Fitting a helical minibinder to a DUF1788 domain protein

The site on this bacterial DUF1788 domain-containing protein posed a mixed chemical problem. Aromatic and aliphatic side chains lay beside acidic ones and beside a loop with exposed backbone, so a binder had to cover greasy surface without leaving polar groups buried and unpaired.

The target sequence was: MSKIDLLLQNYHKHVRTPWQTDAAAMQRVWFCIYDPHDELNLRTKLEEFELATLQSSKKWTQYDLTDSFAEWLSGHKYAEQYFKNPSLLNTILADYKSYLVNIISQQIKESQADGNTVLALYGVGSLFGFLKVKELVEKVAPLVPGRLVVFFPGTHENNTYRLLDGYDGWGYLAVPITSEKEL

The starting binder, a helical miniprotein of 63 residues, was: NDERKEKAKAFALIIRFKNLLKNTSDDDEKIEFFEMLIVEAKSEFKGPLAKEVKKEFKKIFKQ

Structure prediction before any mutation:
């Protein structure tokens, strides 16, 4: 049984457990933490996470963040200037964060996500080096009426998890779901 | 256009790697970032562009 299969089993246990209806936005955020080396295996199994969600009488919508920076920058009027002089990017990364919040908000609206809907974000490794995933999640979580599930690449050593964006641990309000055997 | 999007994807990967290495002092984490981004580059690009991205990664990693 693969690590992703164990992650899926633990995700299914969490999604089928009755959801608290008055939880604060960050309490409604779940991190599915996976080994970065399993990225392709995770991607091929996203349909199984969706199926587990639907089997739990919940709705599913998702957004792939993998190409979001390239899509944003390639549409930028001065994209070629940033290709030639990358140091200028730092002056516009706040605009990139706003872009991400807007496209995720559009996904929430277009999918008609409600209090029983999972919004799954994946491809968040593509943000590493541009902005912290925590900063994005803090802006997006209040917009998600049900649950925000973030598939987050991290390492597991000595029964601890280390997040690859260099931030160890989230606030106590976020729920980690891992490939560890749950007691 | 499609060519501009592909150029932006390659650019994003190279800059992400450079920034991640700059902010990390742990050699094991650097190796993990390198391996992760090599796999990502193989899945995103074909032919000459993939070779150029890998060449840039190796150059950055040695710095």
């Amino acid at each position: 049984m693969s690590k992703i299969d164990l992650l899926l089993q633990n995700y299914h246990k969490h999604v089928r457990t009755p959801w608290q209806t008055d939880a604060a936005a960050m309490q409604r955020v779940w991190f599915c933490i996976y080994d970065p080396h399993d990225e392709l295996n995770l991607r091929t199994k996203l349909e199984e996470f969706e199926l587990a969600t639907l089997q739990s009488s919940k709705k599913w919508t998702q957004y792939d963040l993998t190409d979001s920076f390239a899509e944003w920058l390639s549409g930028h009027k001065y994209a070629e200037q940033y290709f030639k002089n990358p140091s200028l990017l730092n002056t516009i990364l706040a605009d990139y964060k706003s872009y991400l919040v807007n496209i995720i908000s559009q996904q929430i609206k277009e999918s008609q996500a409600d209090g029983n809907t999972v919004l799954a974000l994946y491809g968040v490794g593509s943000l590493f080096g541009f902005l912290k995933v925590k900063e994005l999640v803090e802006k997006v979580a209040p917009l998600v009426p049900g649950r925000l599930v973030v598939f987050f690449p991290g390492t597991h050593e000595n029964n601890t998890y280390r997040l690859l964006d260099g931030y160890d641990g989230w606030g106590y309000l976020a729920v980690p779901i891992t490939s560890e055997k749950e007691l | 256009n499609d060519e501009r999007k592909e150029k932006a994807k390659a650019f994003a990967l190279i800059i992400r790697f450079k920034n991640l290495l700059k902010n990390t002092s742990d050699d094991d984490e650097k190796i993990e970032f390198f391996e992760m981004l090599i796999v990502e580059a193989k899945s995103e690009f074909k032919g000459p562009l993939a070779k150029e991205v890998k060449k840039e990664f190796k150059k950055i990693f040695k710095q």

Its first helix lay across target F69, F83, P86 and F130, while its second reached target H37 and L164. Substitutions below always refer to the binder, and each variant was compared with the parent sequence, meaning the best design up to that point. All structures and binding effects were computed, not measured, and may be mistaken.

The L20S and E35H variant was scored against the starting design, and its predicted binding was judged equivalent. Binder L20, on the first helix, had rested against target F128, which serine only grazed, while position 35 on the second helix had no steady partner either way. A salt bridge from binder E29 to target R162 also disappeared, so neither lost contact seemed essential.

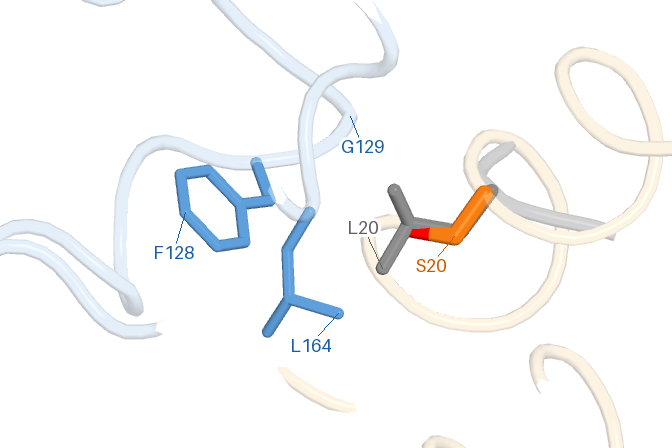
L20S near target F128 and G129, with the old side chain gray, the new one orange and target residues blue. In every panel, a dashed line is a polar contact in that particular model; the text follows the consensus of the predictions, so the two can differ.

Versus the parent sequence, A12M was predicted to bind worse. The alanine had sat against target F69 and F130, and with methionine no reliable bound arrangement emerged. There was probably too little room for a long side chain, however hydrophobic.

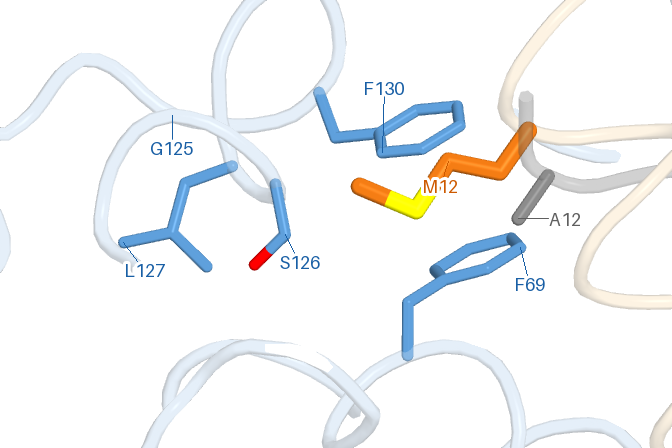
A12M beside target F69, S126 and F130.

The computed verdict on E35D was unchanged binding. Neither acid held a lasting contact with the target, so shortening the side chain had little to disturb.

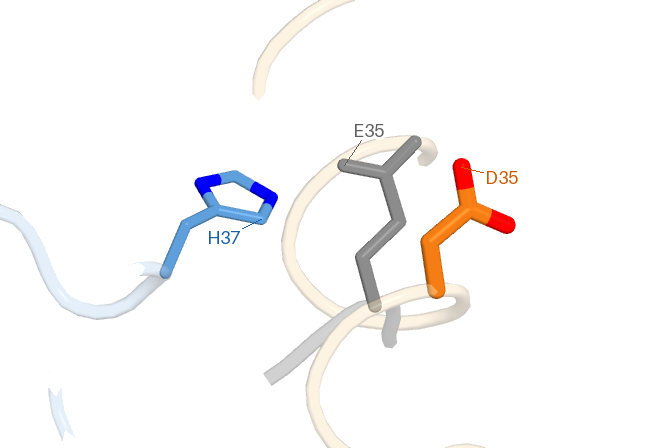
E35D near target H37.

Once I15E, R16Q and S43D were introduced, the modelled interaction strengthened. On the first helix, R16 had simply leaned on target S126, whereas glutamine also touched F130 and hydrogen-bonded to the backbone of G125, S126 and F128. E15 kept the isoleucine's contacts with target P86 and F130, and position 43 on the second helix stayed unengaged. Pairing with the backbone was a plausible source of the gain, though no substitution was tested alone. All three entered the parent sequence.

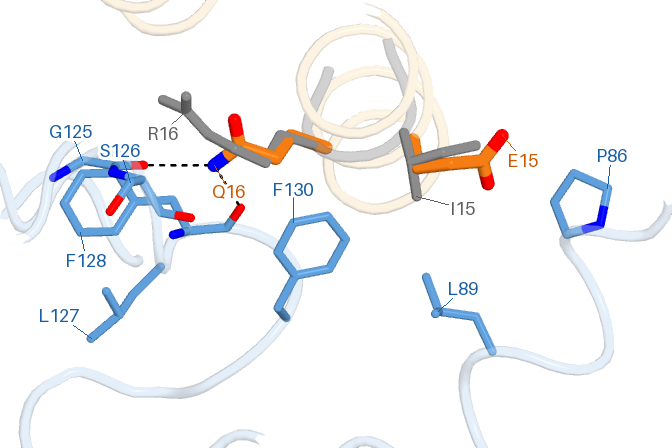
R16Q and I15E among target P86, G125, S126, F128 and F130.

The E35R and E40D variant, altered on the second helix, was judged equivalent in predicted binding. In this parent E35 hydrogen-bonded to target H37; arginine kept that bond and added packing. Binder E40 had sat near the like-charged target E39, while aspartate merely brushed target L40. Losing the salt bridge from binder K5 to target E71 may have offset any benefit.

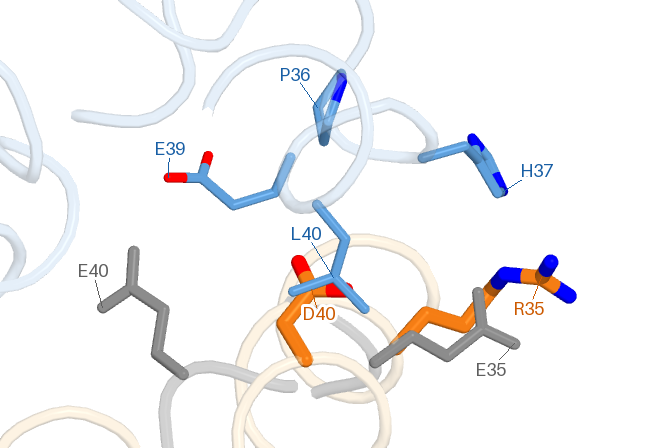
E40D and E35R near target H37, E39 and L40, with the old binder laid onto the new pose.

Against the parent sequence, F11Y with Q16M and L20F was expected to bind worse. Binder F11 had nestled among target F69, L73, Y82, F83, P86 and L89, but tyrosine retained only F83, perhaps because its hydroxyl suited that greasy pocket poorly. Methionine could not make the glutamine's side-chain hydrogen bonds to the target backbone, and F20 kept target F128 while trading G129 for L164. The blame could not be assigned to one substitution.

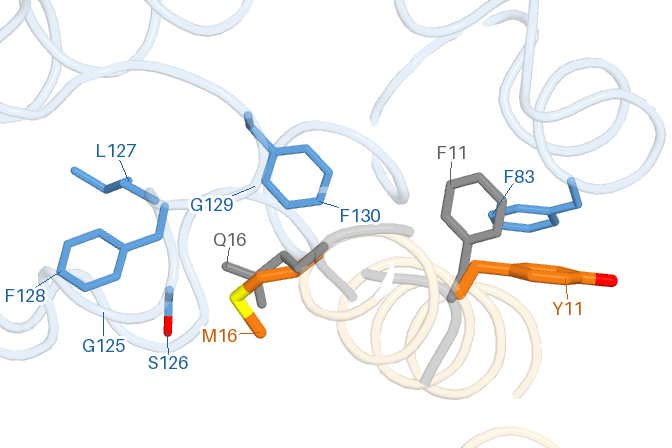
F11Y and Q16M with target F83, S126, F128 and F130.

For K5S, the prediction was unchanged binding. Serine, near the start of the first helix, gave up the lysine's salt bridge to target E71 and scarcely reached A70 and S74. Exposed ion pairs compete with water, which may explain why this one was dispensable.

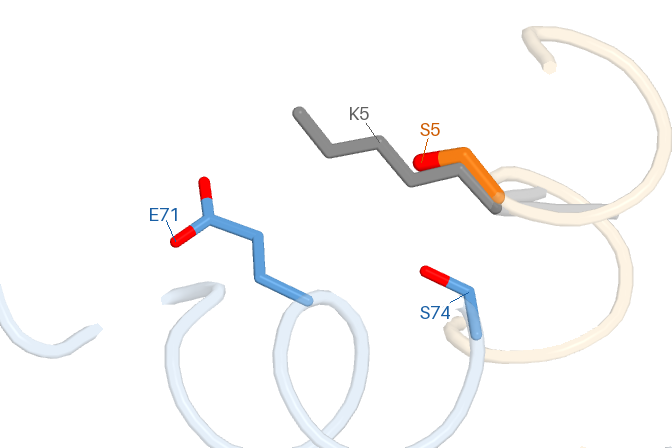
K5S near target E71 and S74.

With K5L and E44R in place, the computed interaction grew stronger. Leucine exchanged the same salt bridge for packing against target A70 and E71. On the second helix, E44 had lacked a steady partner, and in the starting design had sat near the like-charged target D67. Arginine formed a salt bridge with D67 and lay against T66. Either substitution could have helped, and both were carried forward.

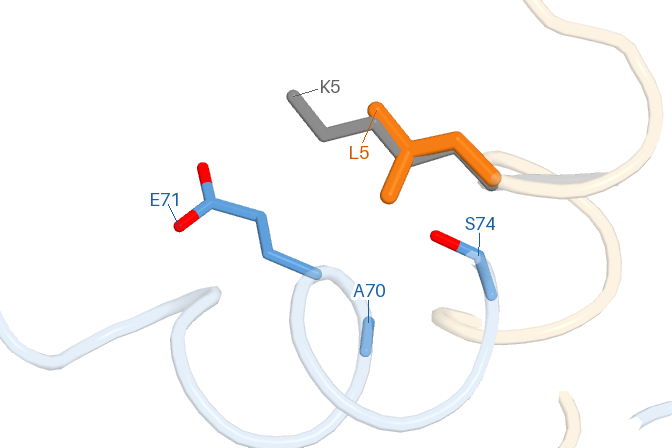
K5L beside target A70, E71 and S74.

The N19D and E29D variant was judged to match the parent sequence in predicted binding. Binder N19 had hydrogen-bonded to the backbone of target G129, whereas aspartate, lacking a side-chain donor, only rested there. D29, on the second helix, lost the salt bridge to target R162. New packing elsewhere, on target F130 and H37, may have compensated.

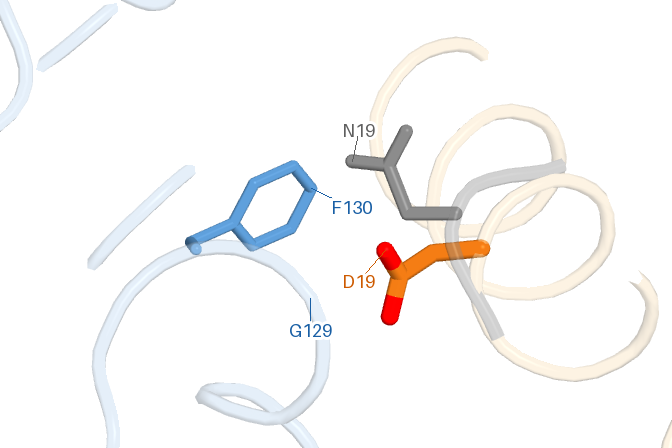
N19D near target G129 and F130.

Compared with the parent sequence, R4F was predicted to bind about equally well. Arginine had hydrogen-bonded to the backbone of target S74, while the ring spread over S74, A79, E80 and F83. Binder K7 lost its salt bridge to target E80, so added packing apparently just balanced lost polar contacts.

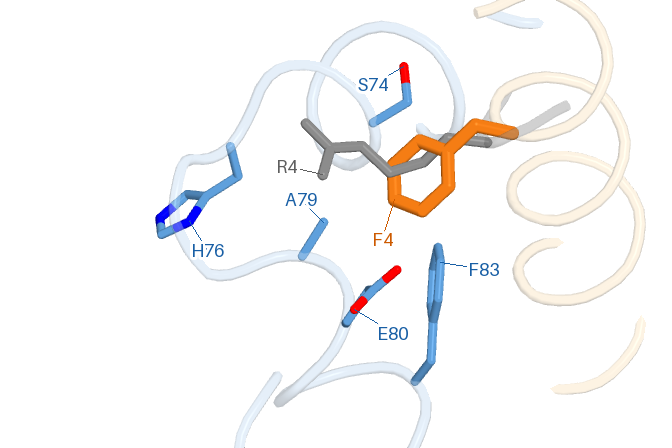
R4F beside target S74, A79, E80 and F83.

The modelled verdict on E15D with L20F was greatly reduced binding. Binder E15 had reached target P86, L89 and F130, but aspartate, one methylene shorter, kept only F130. It probably offered less hydrocarbon and held its charge closer to the nonpolar surface. Meanwhile F20 left target F128 and G129 for L164. L20F had now appeared in two weaker variants, but never alone, so its share remained uncertain.

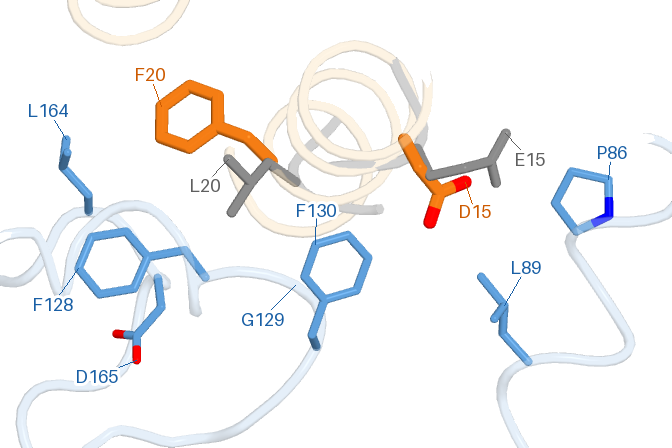
E15D and L20F among target P86, L89, F128, F130 and L164.

After R4I was introduced, the predicted interaction stayed much the same. Isoleucine gave up the hydrogen bond to target S74 but lay against S74 and F83, again suggesting that nonpolar contact could stand in for that bond.

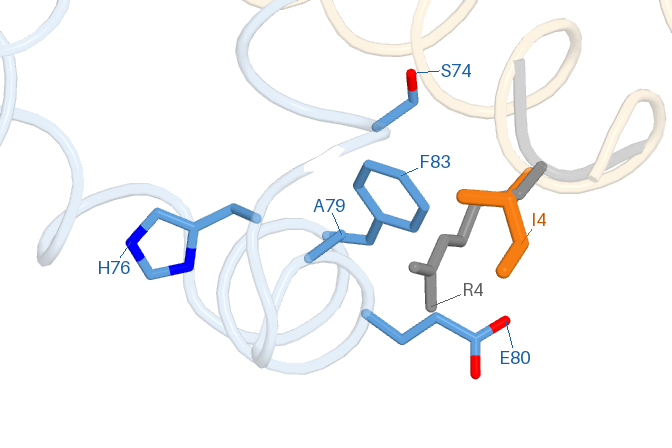
R4I beside target S74 and F83.

The F33L variant was scored next, and its predicted binding was judged better. The phenylalanine, on the second helix, had touched target L164, whereas leucine had no steady target contact. The contacts did not explain this gain, but L33 joined the parent sequence.

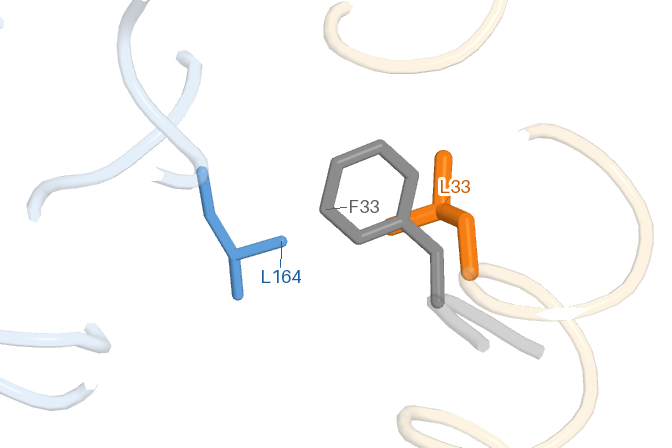
F33L near target L164.

Relative to that parent, Q16R with M36L was expected to bind better. The restored arginine did more than it had in the starting design, hydrogen-bonding to target S126 and the G125 backbone while lying along G125, S126, F128 and F130. On the second helix, position 36 shifted from target L164 to P36 and H37. The changed surroundings may have let arginine fit the loop more closely, although its effect was not separated from the leucine's. Both were kept.

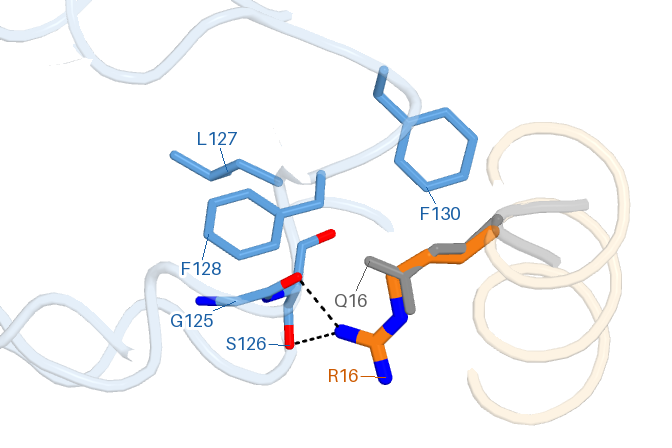
Q16R against target G125, S126, F128 and F130.

The computed verdict on K7R with T24I was unchanged binding. Arginine reproduced the lysine's salt bridge to target E80 and its packing on F83, as might be expected of another long cation. Position 24, in a binder loop, lost its contact with target L163 at no evident cost.

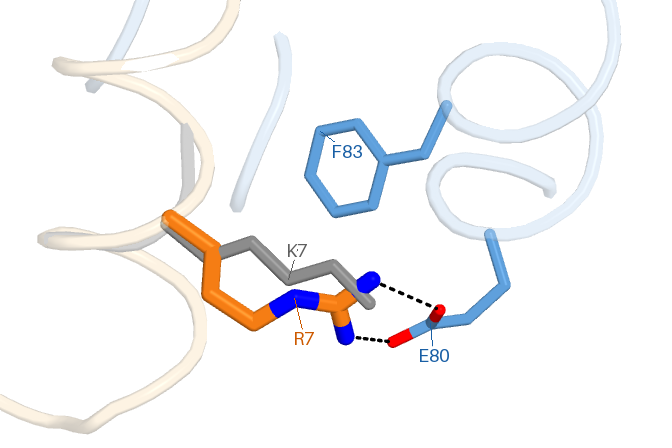
K7R beside target E80 and F83.

When R4M was introduced, the modelled interaction persisted essentially unaltered. Methionine lay along target S74, E80 and F83 without the arginine's backbone hydrogen bond, consistent with a tolerant position at the edge of the interface.

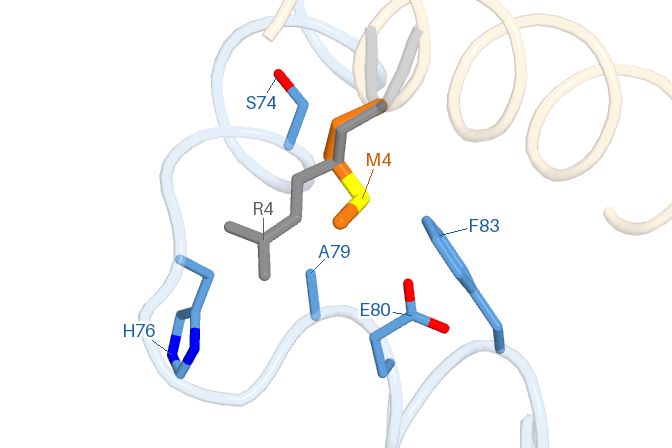
R4M beside target S74, E80 and F83.

The L21Y, T24I and V53I variant was judged equivalent in predicted binding. Positions 21 and 53, on the first and third helices, had no stable target contact before or after. I24 again let go of target L163, while binder L20 regained a touch on target G129, leaving little net change.

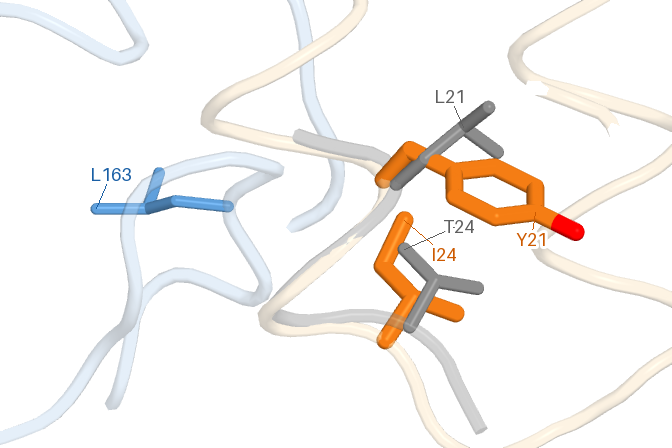
T24I and L21Y near target L163.

Versus the parent sequence, R4M with K7R was predicted to bind about as well. M4 again traded the hydrogen bond to target S74 for packing that took in E80, and R7 preserved the salt bridge to E80. Combining them revealed no hidden benefit.

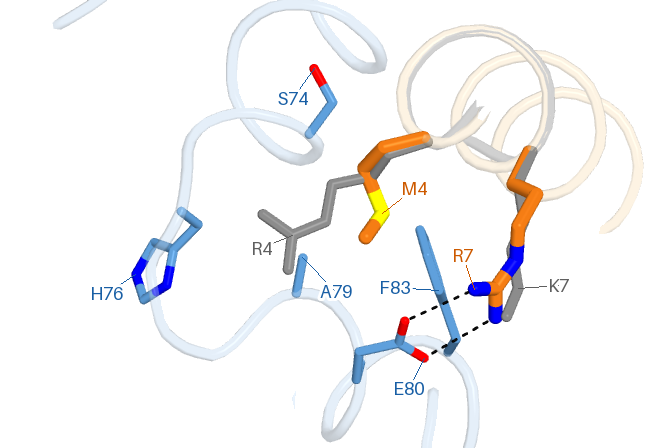
R4M and K7R near target S74, E80 and F83.

The best design overall was therefore the one completed by Q16R and M36L, and it was predicted to bind far better than the start, with a confidently modelled interface. It carried K5L, I15E, F33L, M36L, S43D and E44R, with position 16 back at arginine.

Its sequence was: NDERLEKAKAFALIERFKNLLKNTSDDDEKIELFELLIVEAKDRFKGPLAKEVKKEFKKIFKQ

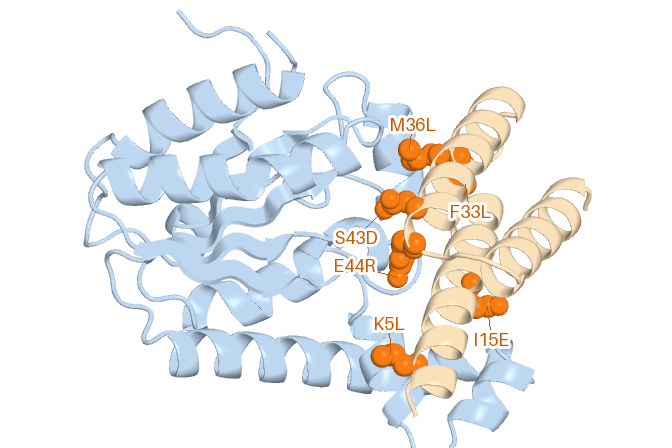
The whole final complex, with the target pale blue, the binder pale orange and side chains that differ from the start as orange spheres.

The predictions favored an interface carried by the binder's first helix: phenylalanine at 11 in the pocket around target L73, Y82 and F83, a small residue at 12 against F69, a side chain at 15 long enough to reach P86 and F130, and a long hydrogen-bond donor at 16 for the stretch from G125 to F130. They also favored leucine at 33 and, as parts of combined substitutions, leucine at 5 and 36 and arginine at 44 opposite target D67. Binder positions 4 and 35 tolerated varied chemistry, and 7 accepted either lysine or arginine. The clearest thing to avoid was bulk at 12. Tyrosine at 11, aspartate at 15, methionine at 16 and phenylalanine at 20 were also disfavored, though each was seen only alongside other substitutions.